Student: The target is the phosphate ABC transporter substrate-binding protein from Deefgea.

Target sequence: MMKNSLLITLMALCINSANAELWVITNQQSNVSTLTPQQVSDVYLGRLLGNNTPLQPIEINSDELRRRFYFALTGKPLVKIDAYWARLQFAGQQKPPRRLADQTSVIKSISLNQDQIGFIEANSLPSNSGVKVVLKLE

Starting binder: SLISEEDREEAERLYRRLTRVFRGSRDLRDNKDELYRLRKRIMELLGYSEEEFREIAGDPDDAEALDDMAWIVMHRYRNLMKEVEEAEAAAQ

Computed backbone of the complex, before any changes:
């Protein structure tokens, strides 16, 4: 019996689960303190969220992170989100979330803009970054 | 960095064909093989890998997936052409 092969197989299965959770962030000075997943989903799909706290969604230019984010948020695969925006942009109705190159750029942009919202991996948030967490996603 | 003139001309021709097939089909599944070839080649010319294309290709026998994919490919084509126009204008 190859018991070592079973142990290696189990270890390999465990390795693929080591992703940091995703955090939704806003500017430290924003009036927003917490948001529900539905509220974040509405913002990222271009729907109105109360007029008192207009938020501009920012994305990371990473299909891996976007896939995780939208699935955790909406339960939909990324292809459905991309098709939604493709149709809406063609109709001239709204622009999709602005994409920035990496998580550092997202954090910096949000720290400088009080009405922006973004998402990052939890382990990418430095101390004293000028942003705050408004929702923790899986 | 963007797209060569030859690849741009081919992408435009394929985009026009994709649009015609997409809009002329009562049931996209009737043209699923041509739609697949057109989408795959356009995505390749736009600089996407085969793996990236496969991640969004969907089930070719699902009419909703064919519709979603046509919209995504047409959108990515239009975005790249806009970037090309902007880059050419900036170089002048």
């Amino acid at each position: 019996m190859m018991k070592n092969s079973l142990l290696i197989t189990l270890m390999a299965l465990c390795i693929n689960s080591a992703n940091a959770e995703l955090w939704v962030i806003t500017n430290q000075q924003s009036n927003v303190s917490t948001l529900t997943p539905q509220q974040v989903s509405d913002v990222y799909l271009g729907r109105l969220l109360g007029n008192n706290t207009p938020l501009q969604p920012i994305e990371i230019n990473s299909d891996e992170l976007r896939r995780r984010f939208y699935f955790a948020l909406t339960g939909k695969p990324l292809v459905k989100i991309d098709a939604y925006w493709a149709r809406l942009q063609f109709a001239g109705q709204q622009k999709p979330p602005r994409r920035l190159a990496d998580q550092t750029s997202v954090i910096k942009s949000i720290s400088l803009n009080q009405d922006q919202i973004g998402f990052i991996e939890a382990n990418s948030l430095p101390s004293n970054s000028g942003v705050k967490v408004v929702l923790k996603l899986e | 960095s963007l797209i060569s003139e030859e690849d741009r001309e081919e992408a435009e021709r394929l985009y026009r064909r994709l649009t015609r097939v997409f809009r002329g089909s009562r049931d996209l599944r009737d043209n699923k093989d041509e739609l697949y070839r057109l989408r795959k080649r356009i995505m390749e010319l736009l600089g996407y890998s085969e793996e990236e294309f496969r991640e969004i290709a969907g089930d070719p026998d699902d009419a909703e997936a064919l519709d979603d994919m046509a919209w995504i490919v047409m959108h990515r084509y239009r975005n790249l052409m806009k970037e090309v126009e902007e880059a050419e204008a900036a170089a002048q």

Tutor: Every structure and binding change here is predicted by computer, not measured in the lab.

Student: How does swapping the binder's Arg23 to Phe, Trp71 to Tyr, Ile72 to Leu and His75 to Tyr change affinity?

Tutor: It probably lowers it, and the mutant has no reliable placement. Originally, Trp71 rests against the target's Ala86, Arg87 and Phe90, Ile72 against Val79, Asp82 and Ala83, and His75 hydrogen-bonds to Gln89. All three sit on the binder's fourth helix, while Arg23, on the first, only grazes Phe90. No single swap can be blamed.

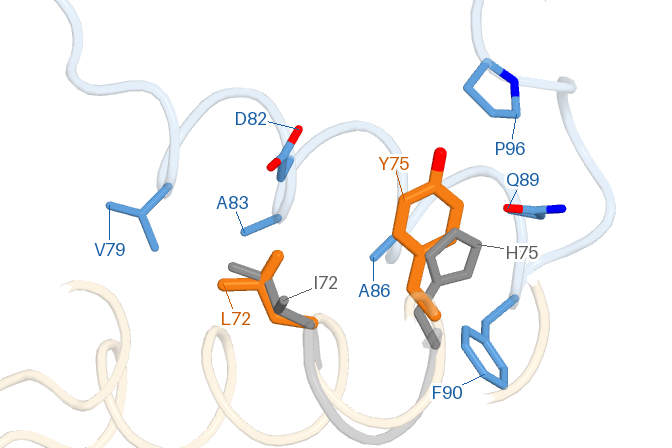
His75 to Tyr and Ile72 to Leu near target Val79, Ala86 and Gln89, with old side chains gray, new ones orange and target residues blue. Each close-up shows one of several predicted models, with close polar atoms joined by dashes; a bond that most other predictions lack is treated as absent in the text.

Student: Do Arg39 to His, Asp67 to Glu, Arg78 to Leu and Leu80 to Pro improve binding?

Tutor: No, a large regression is predicted, with no dependable pose. Asp67 had a salt bridge to the target's Arg87, and Arg78 lay against its Phe90. Positions 39 and 80 had no steady contact, but proline could disrupt the fourth helix.

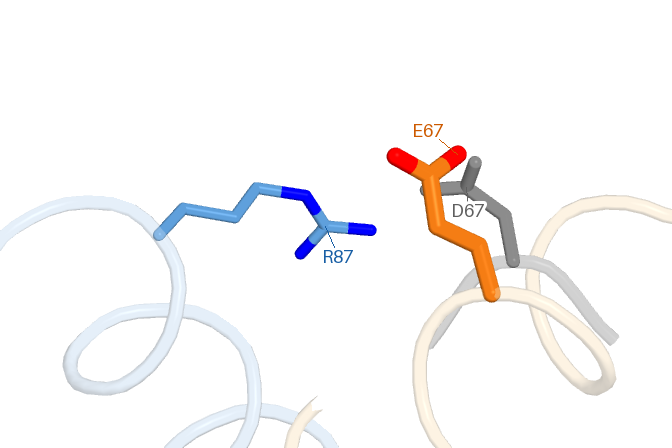
Asp67 to Glu beside target Arg87, overlaid on the earlier pose.

Student: Do Asp67 to Glu and Trp71 to Tyr alone reduce affinity?

Tutor: Yes, predicted affinity decreases, and the placement is uncertain. Both original residues touch the target's Arg87. Glutamate keeps the charge but is longer, and tyrosine stays aromatic but is smaller, so either might alter the fit.

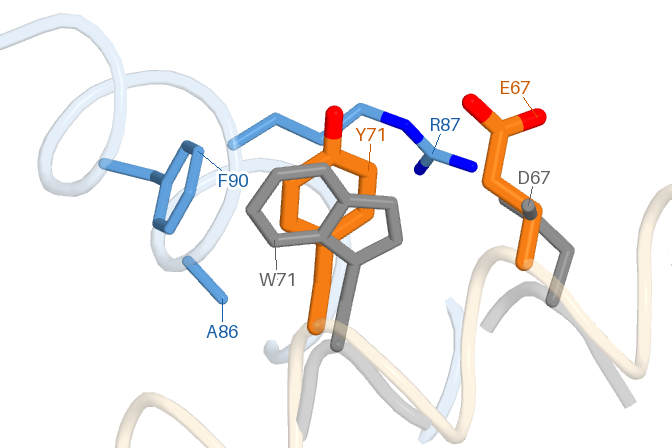
Trp71 to Tyr and Asp67 to Glu with target Ala86, Arg87 and Phe90.

Student: What's the verdict on Arg39 to Gly, Ala63 to Pro, Trp71 to Tyr and His75 to Trp?

Tutor: Favorable: much stronger predicted binding, making this the baseline. Tyr71 keeps the same target partners, so tyrosine can fit there. Trp75 gives up the hydrogen bond to Gln89, but still packs against it and Ala86 while reaching Asp82 and Pro96. The binder's Met74 now meets Phe90, and Ile72 loses Val79. Gly39 and Pro63 make no steady contact. Tryptophan's broader ring plausibly helps, though it isn't tested alone.

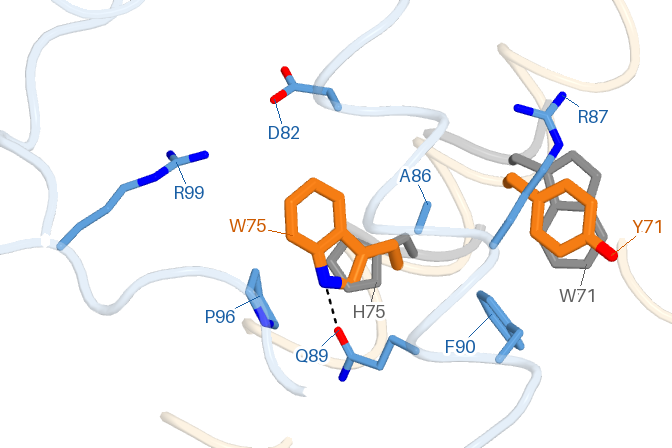
His75 to Trp and Trp71 to Tyr among target Asp82, Ala86, Gln89, Phe90 and Pro96.

Student: From that baseline, how do Tyr71 to Met, Ile72 to Met, Met74 to Phe and Arg78 to Phe change affinity?

Tutor: They probably lower it sharply, leaving the pose unresolved. Tyr71, Met74 and Arg78 all touched the target's Phe90, and Ile72 lay on its Asp82 and Ala83. The replacements are all hydrophobic, which suggests that shape matters here too.

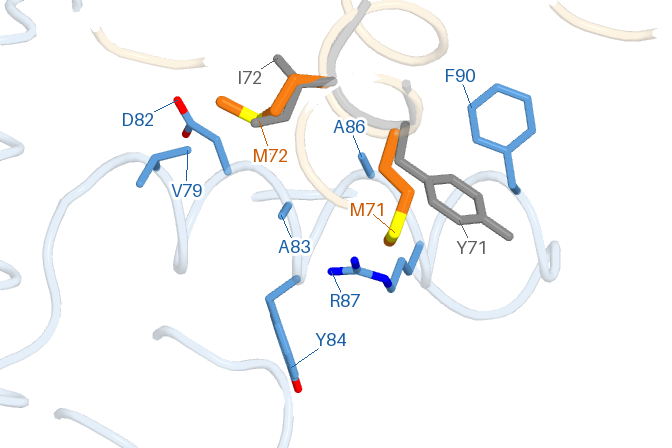
Tyr71 to Met and Ile72 to Met near target Ala83, Ala86 and Phe90, overlaid on the earlier pose.

Student: Are Arg23 to Asn, Glu64 to Met, Asp67 to Tyr and Tyr71 to Phe an improvement?

Tutor: No, predicted binding is far weaker, with no trustworthy arrangement. Glu64 paired with the target's Lys80 and Asp67 with its Arg87, and neutral replacements cannot form those salt bridges. Position 71 also loses its hydroxyl, while Arg23 had no steady contact.

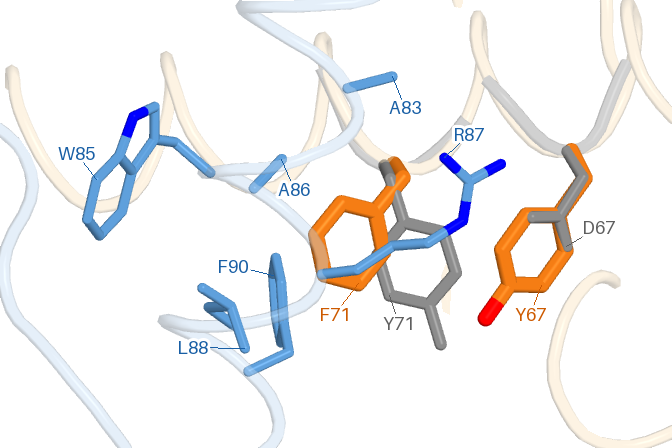
Tyr71 to Phe and Asp67 to Tyr near target Ala86, Arg87 and Phe90, overlaid on the earlier pose.

Student: Do Glu55 to Lys, Ile56 to Val, Asp67 to Lys and Tyr71 to Ala reduce affinity?

Tutor: Yes, it is predicted to fall steeply, and no clear pose emerges. Glu55, on the binder's third helix, paired with the target's Arg67, while neighboring Ile56 brushed Val79. Lysines at 55 and 67 would each face a target arginine and likely be repelled, and alanine removes the ring that covered Ala86, Arg87 and Phe90.

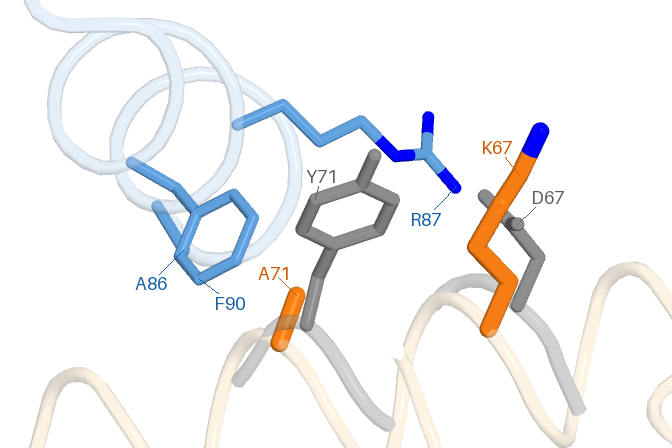
Tyr71 to Ala and Asp67 to Lys with target Ala86, Arg87 and Phe90.

Student: What's the verdict on Glu64 to Ile with Tyr71 to Phe?

Tutor: Unfavorable: much weaker predicted binding, without a settled placement. Isoleucine cannot replace the salt bridge to the target's Lys80. That seems a likely cost, but the missing hydroxyl at 71 could contribute.

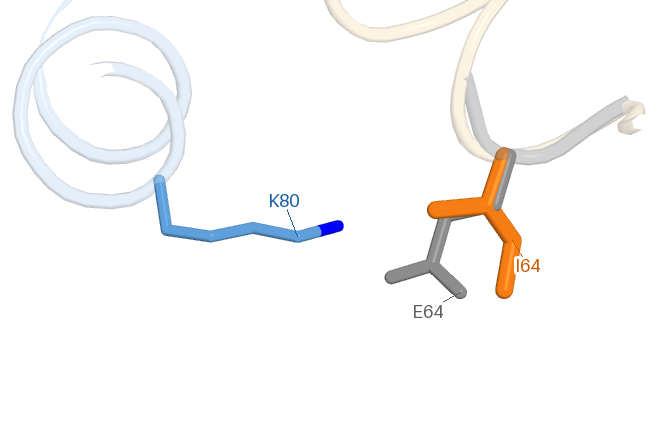
Glu64 to Ile beside target Lys80, overlaid on the earlier pose.

Student: How do Asp67 to Asn and Trp75 to Leu change affinity?

Tutor: They probably lower it, though the binder still docks. Neutral Asn67 loses steady contact with the target's Arg87. Leu75 keeps Ala86 and Gln89 but no longer reaches Asp82 or Pro96. Either the lost charge or the smaller surface could account for it.

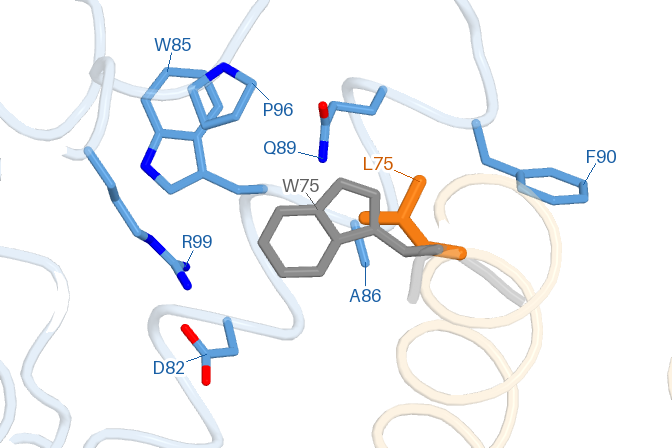
Trp75 to Leu among target Asp82, Ala86, Gln89 and Pro96.

Student: Do Glu55 to Asp, Asp68 to Phe, Ile72 to Phe and Arg78 to Phe improve binding?

Tutor: No, the prediction is a major regression with an uncertain pose. Asp68 bridged both Lys80 and Arg87 on the target and rested on Ala83. Phenylalanine removes that charge, and rings at 68 and 72 may crowd the helix surface. The contacts from 55 to the target's Arg67 and from 78 to its Phe90 are also at stake.

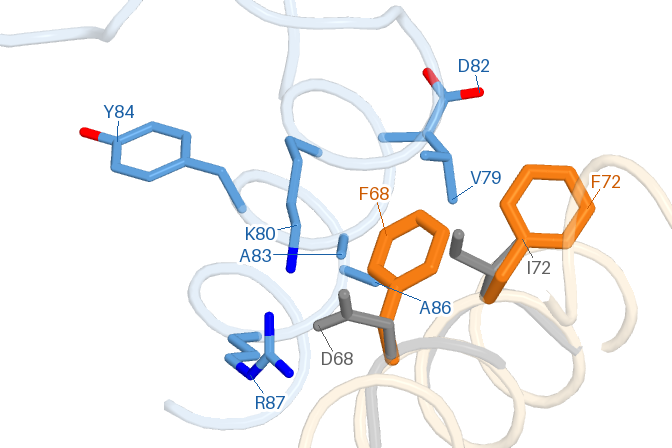
Asp68 to Phe and Ile72 to Phe near target Lys80, Ala83 and Arg87, overlaid on the earlier pose.

Student: Do Ala70 to Val and Glu83 to Arg reduce affinity?

Tutor: No, predicted affinity increases, and this becomes the baseline. Both positions lie on the binder's fourth helix, and neither steadily touches the target before or after. The contacts don't explain the gain.

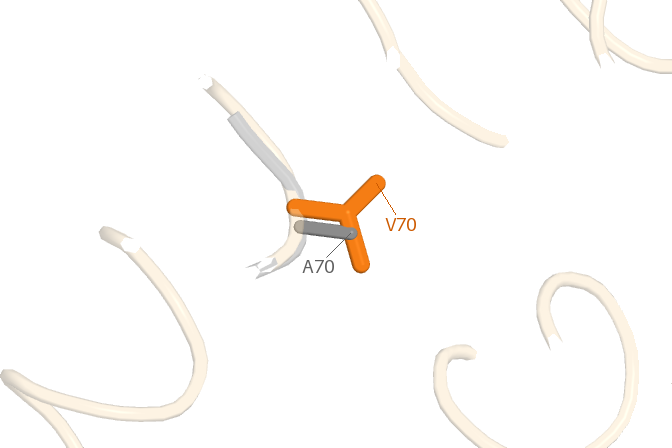
Ala70 to Val, with no target residue close enough to draw.

Student: With those carried forward, what's the verdict on Asp61 to Asn and Lys82 to Arg?

Tutor: Indifferent: no real change in predicted binding, so the baseline stays. Position 61 is in a binder loop and 82 on the fourth helix, and neither engages the target in either form.

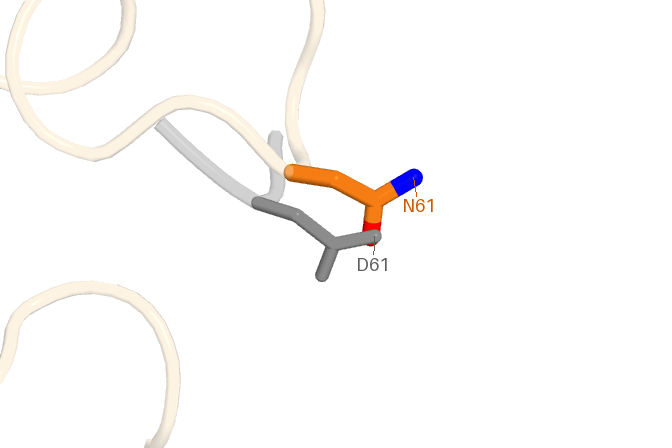
Asp61 to Asn, with no target residue near enough to show.

Student: How do Glu64 to Asp and Asp68 to Glu change affinity?

Tutor: They probably lower it greatly, and the docking becomes unreliable. Both originals paired with the target's Lys80, and Asp68 with Arg87 too. The charges are unchanged, so side-chain length apparently matters at one or both positions.

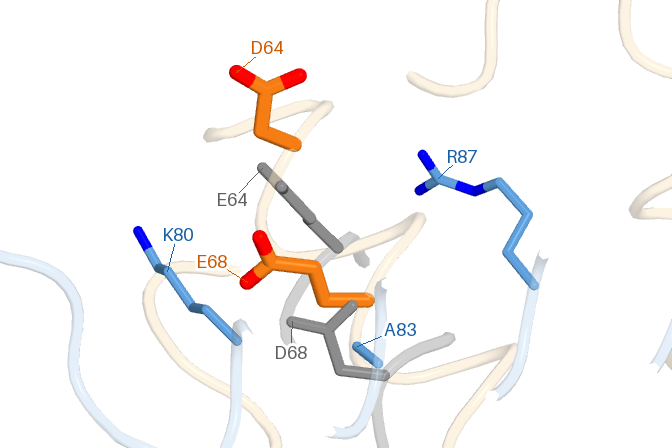
Asp68 to Glu and Glu64 to Asp with target Lys80, Ala83 and Arg87.

Student: Are Glu64 to Trp and Trp75 to Arg an improvement?

Tutor: No, a large loss is predicted, with no convincing pose. Position 64 gives up the charge that paired with the target's Lys80. Position 75 trades the broad ring spanning Asp82, Ala86, Gln89 and Pro96 for a flexible, charged chain that may cover them poorly.

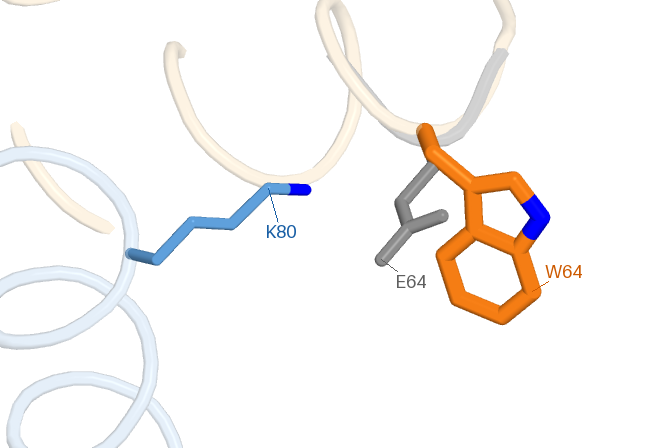
Glu64 to Trp beside target Lys80, overlaid on the earlier pose.

Student: Do Glu64 to Gln and Asp68 to Lys reduce affinity?

Tutor: Yes, it seems to drop heavily, and the predicted placement is doubtful. The target's Lys80 loses both acidic partners, and Lys68 would bring a positive charge beside it and Arg87, probably repelling both.

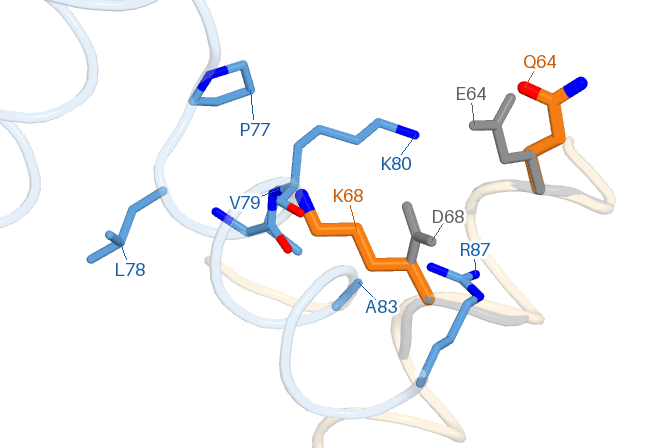
Asp68 to Lys and Glu64 to Gln near target Lys80 and Arg87, overlaid on the earlier pose.

Student: What's the verdict on Glu64 to Asn, Asp67 to Phe, Ile72 to Asn and Arg78 to His?

Tutor: Unfavorable: far weaker predicted binding, with no firm pose. Two acids that paired with the target's Lys80 and Arg87 are gone. Ile72, which in this baseline again reaches Val79 as well as Asp82 and Ala83, turns polar, and the side chain at 78 that lay on Phe90 shortens. Their separate costs are unknown.

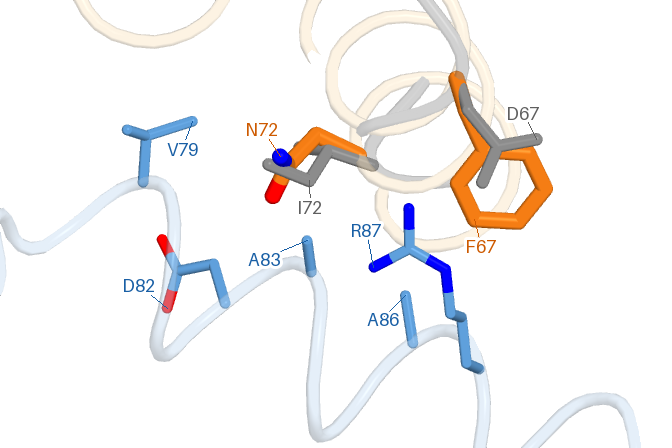
Asp67 to Phe and Ile72 to Asn near target Val79, Ala83 and Arg87, overlaid on the earlier pose.

Student: How do Glu55 to Tyr and Glu64 to Ala change affinity?

Tutor: They probably lower it, although the complex still forms in the prediction. Tyr55 packs against the target's Leu78 and Val79 and hydrogen-bonds to their backbone and to Asp82. Position 55 also sheds a like-charge approach to the target's Asp63. But the salt bridges from 55 to Arg67 and from 64 to Lys80 vanish, with Ala64 only skimming Lys80 and Arg87. The new contacts apparently don't compensate.

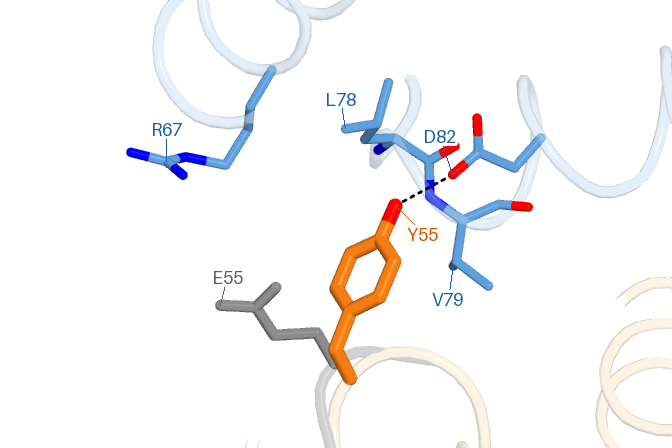
Glu55 to Tyr among target Arg67, Leu78, Val79 and Asp82.

Student: Which design comes out best?

Tutor: The one carrying Arg39 to Gly, Ala63 to Pro, Ala70 to Val, Trp71 to Tyr, His75 to Trp and Glu83 to Arg. It has a confidently modelled interface and is predicted to bind far better than the start.

Final binder: SLISEEDREEAERLYRRLTRVFRGSRDLRDNKDELYRLGKRIMELLGYSEEEFREIAGDPDDPEALDDMVYIVMWRYRNLMKRVEEAEAAAQ

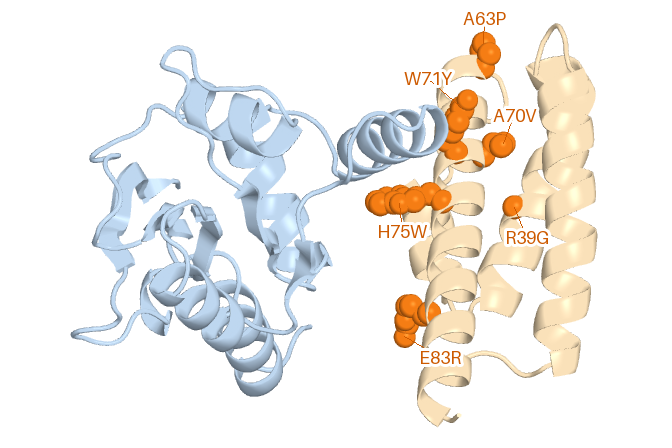
The final complex, with the target pale blue, the binder pale orange and side chains that differ from the start as orange spheres.

Student: What does this target want from a binder?

Tutor: The predictions favor a helix combining matched charges with close packing. For charge, they favor binder Glu64 against target Lys80, Asp67 against Arg87, Asp68 against both, and Arg76 against Asp82, with Glu55 on the neighboring helix meeting Arg67.

For packing, they favor Ile72 over the target's Val79 and Ala83, an aromatic ring such as Tyr71 over Ala86, Arg87 and Phe90, and a broad Trp75 reaching from Asp82 to Pro96. Met74 and Arg78 add cover on Phe90.

Avoid neutralizing or reversing those acids, changing their lengths, shrinking position 75, or putting proline well inside the contact helix. Every mutant changes several residues, so these preferences are inferred from combinations.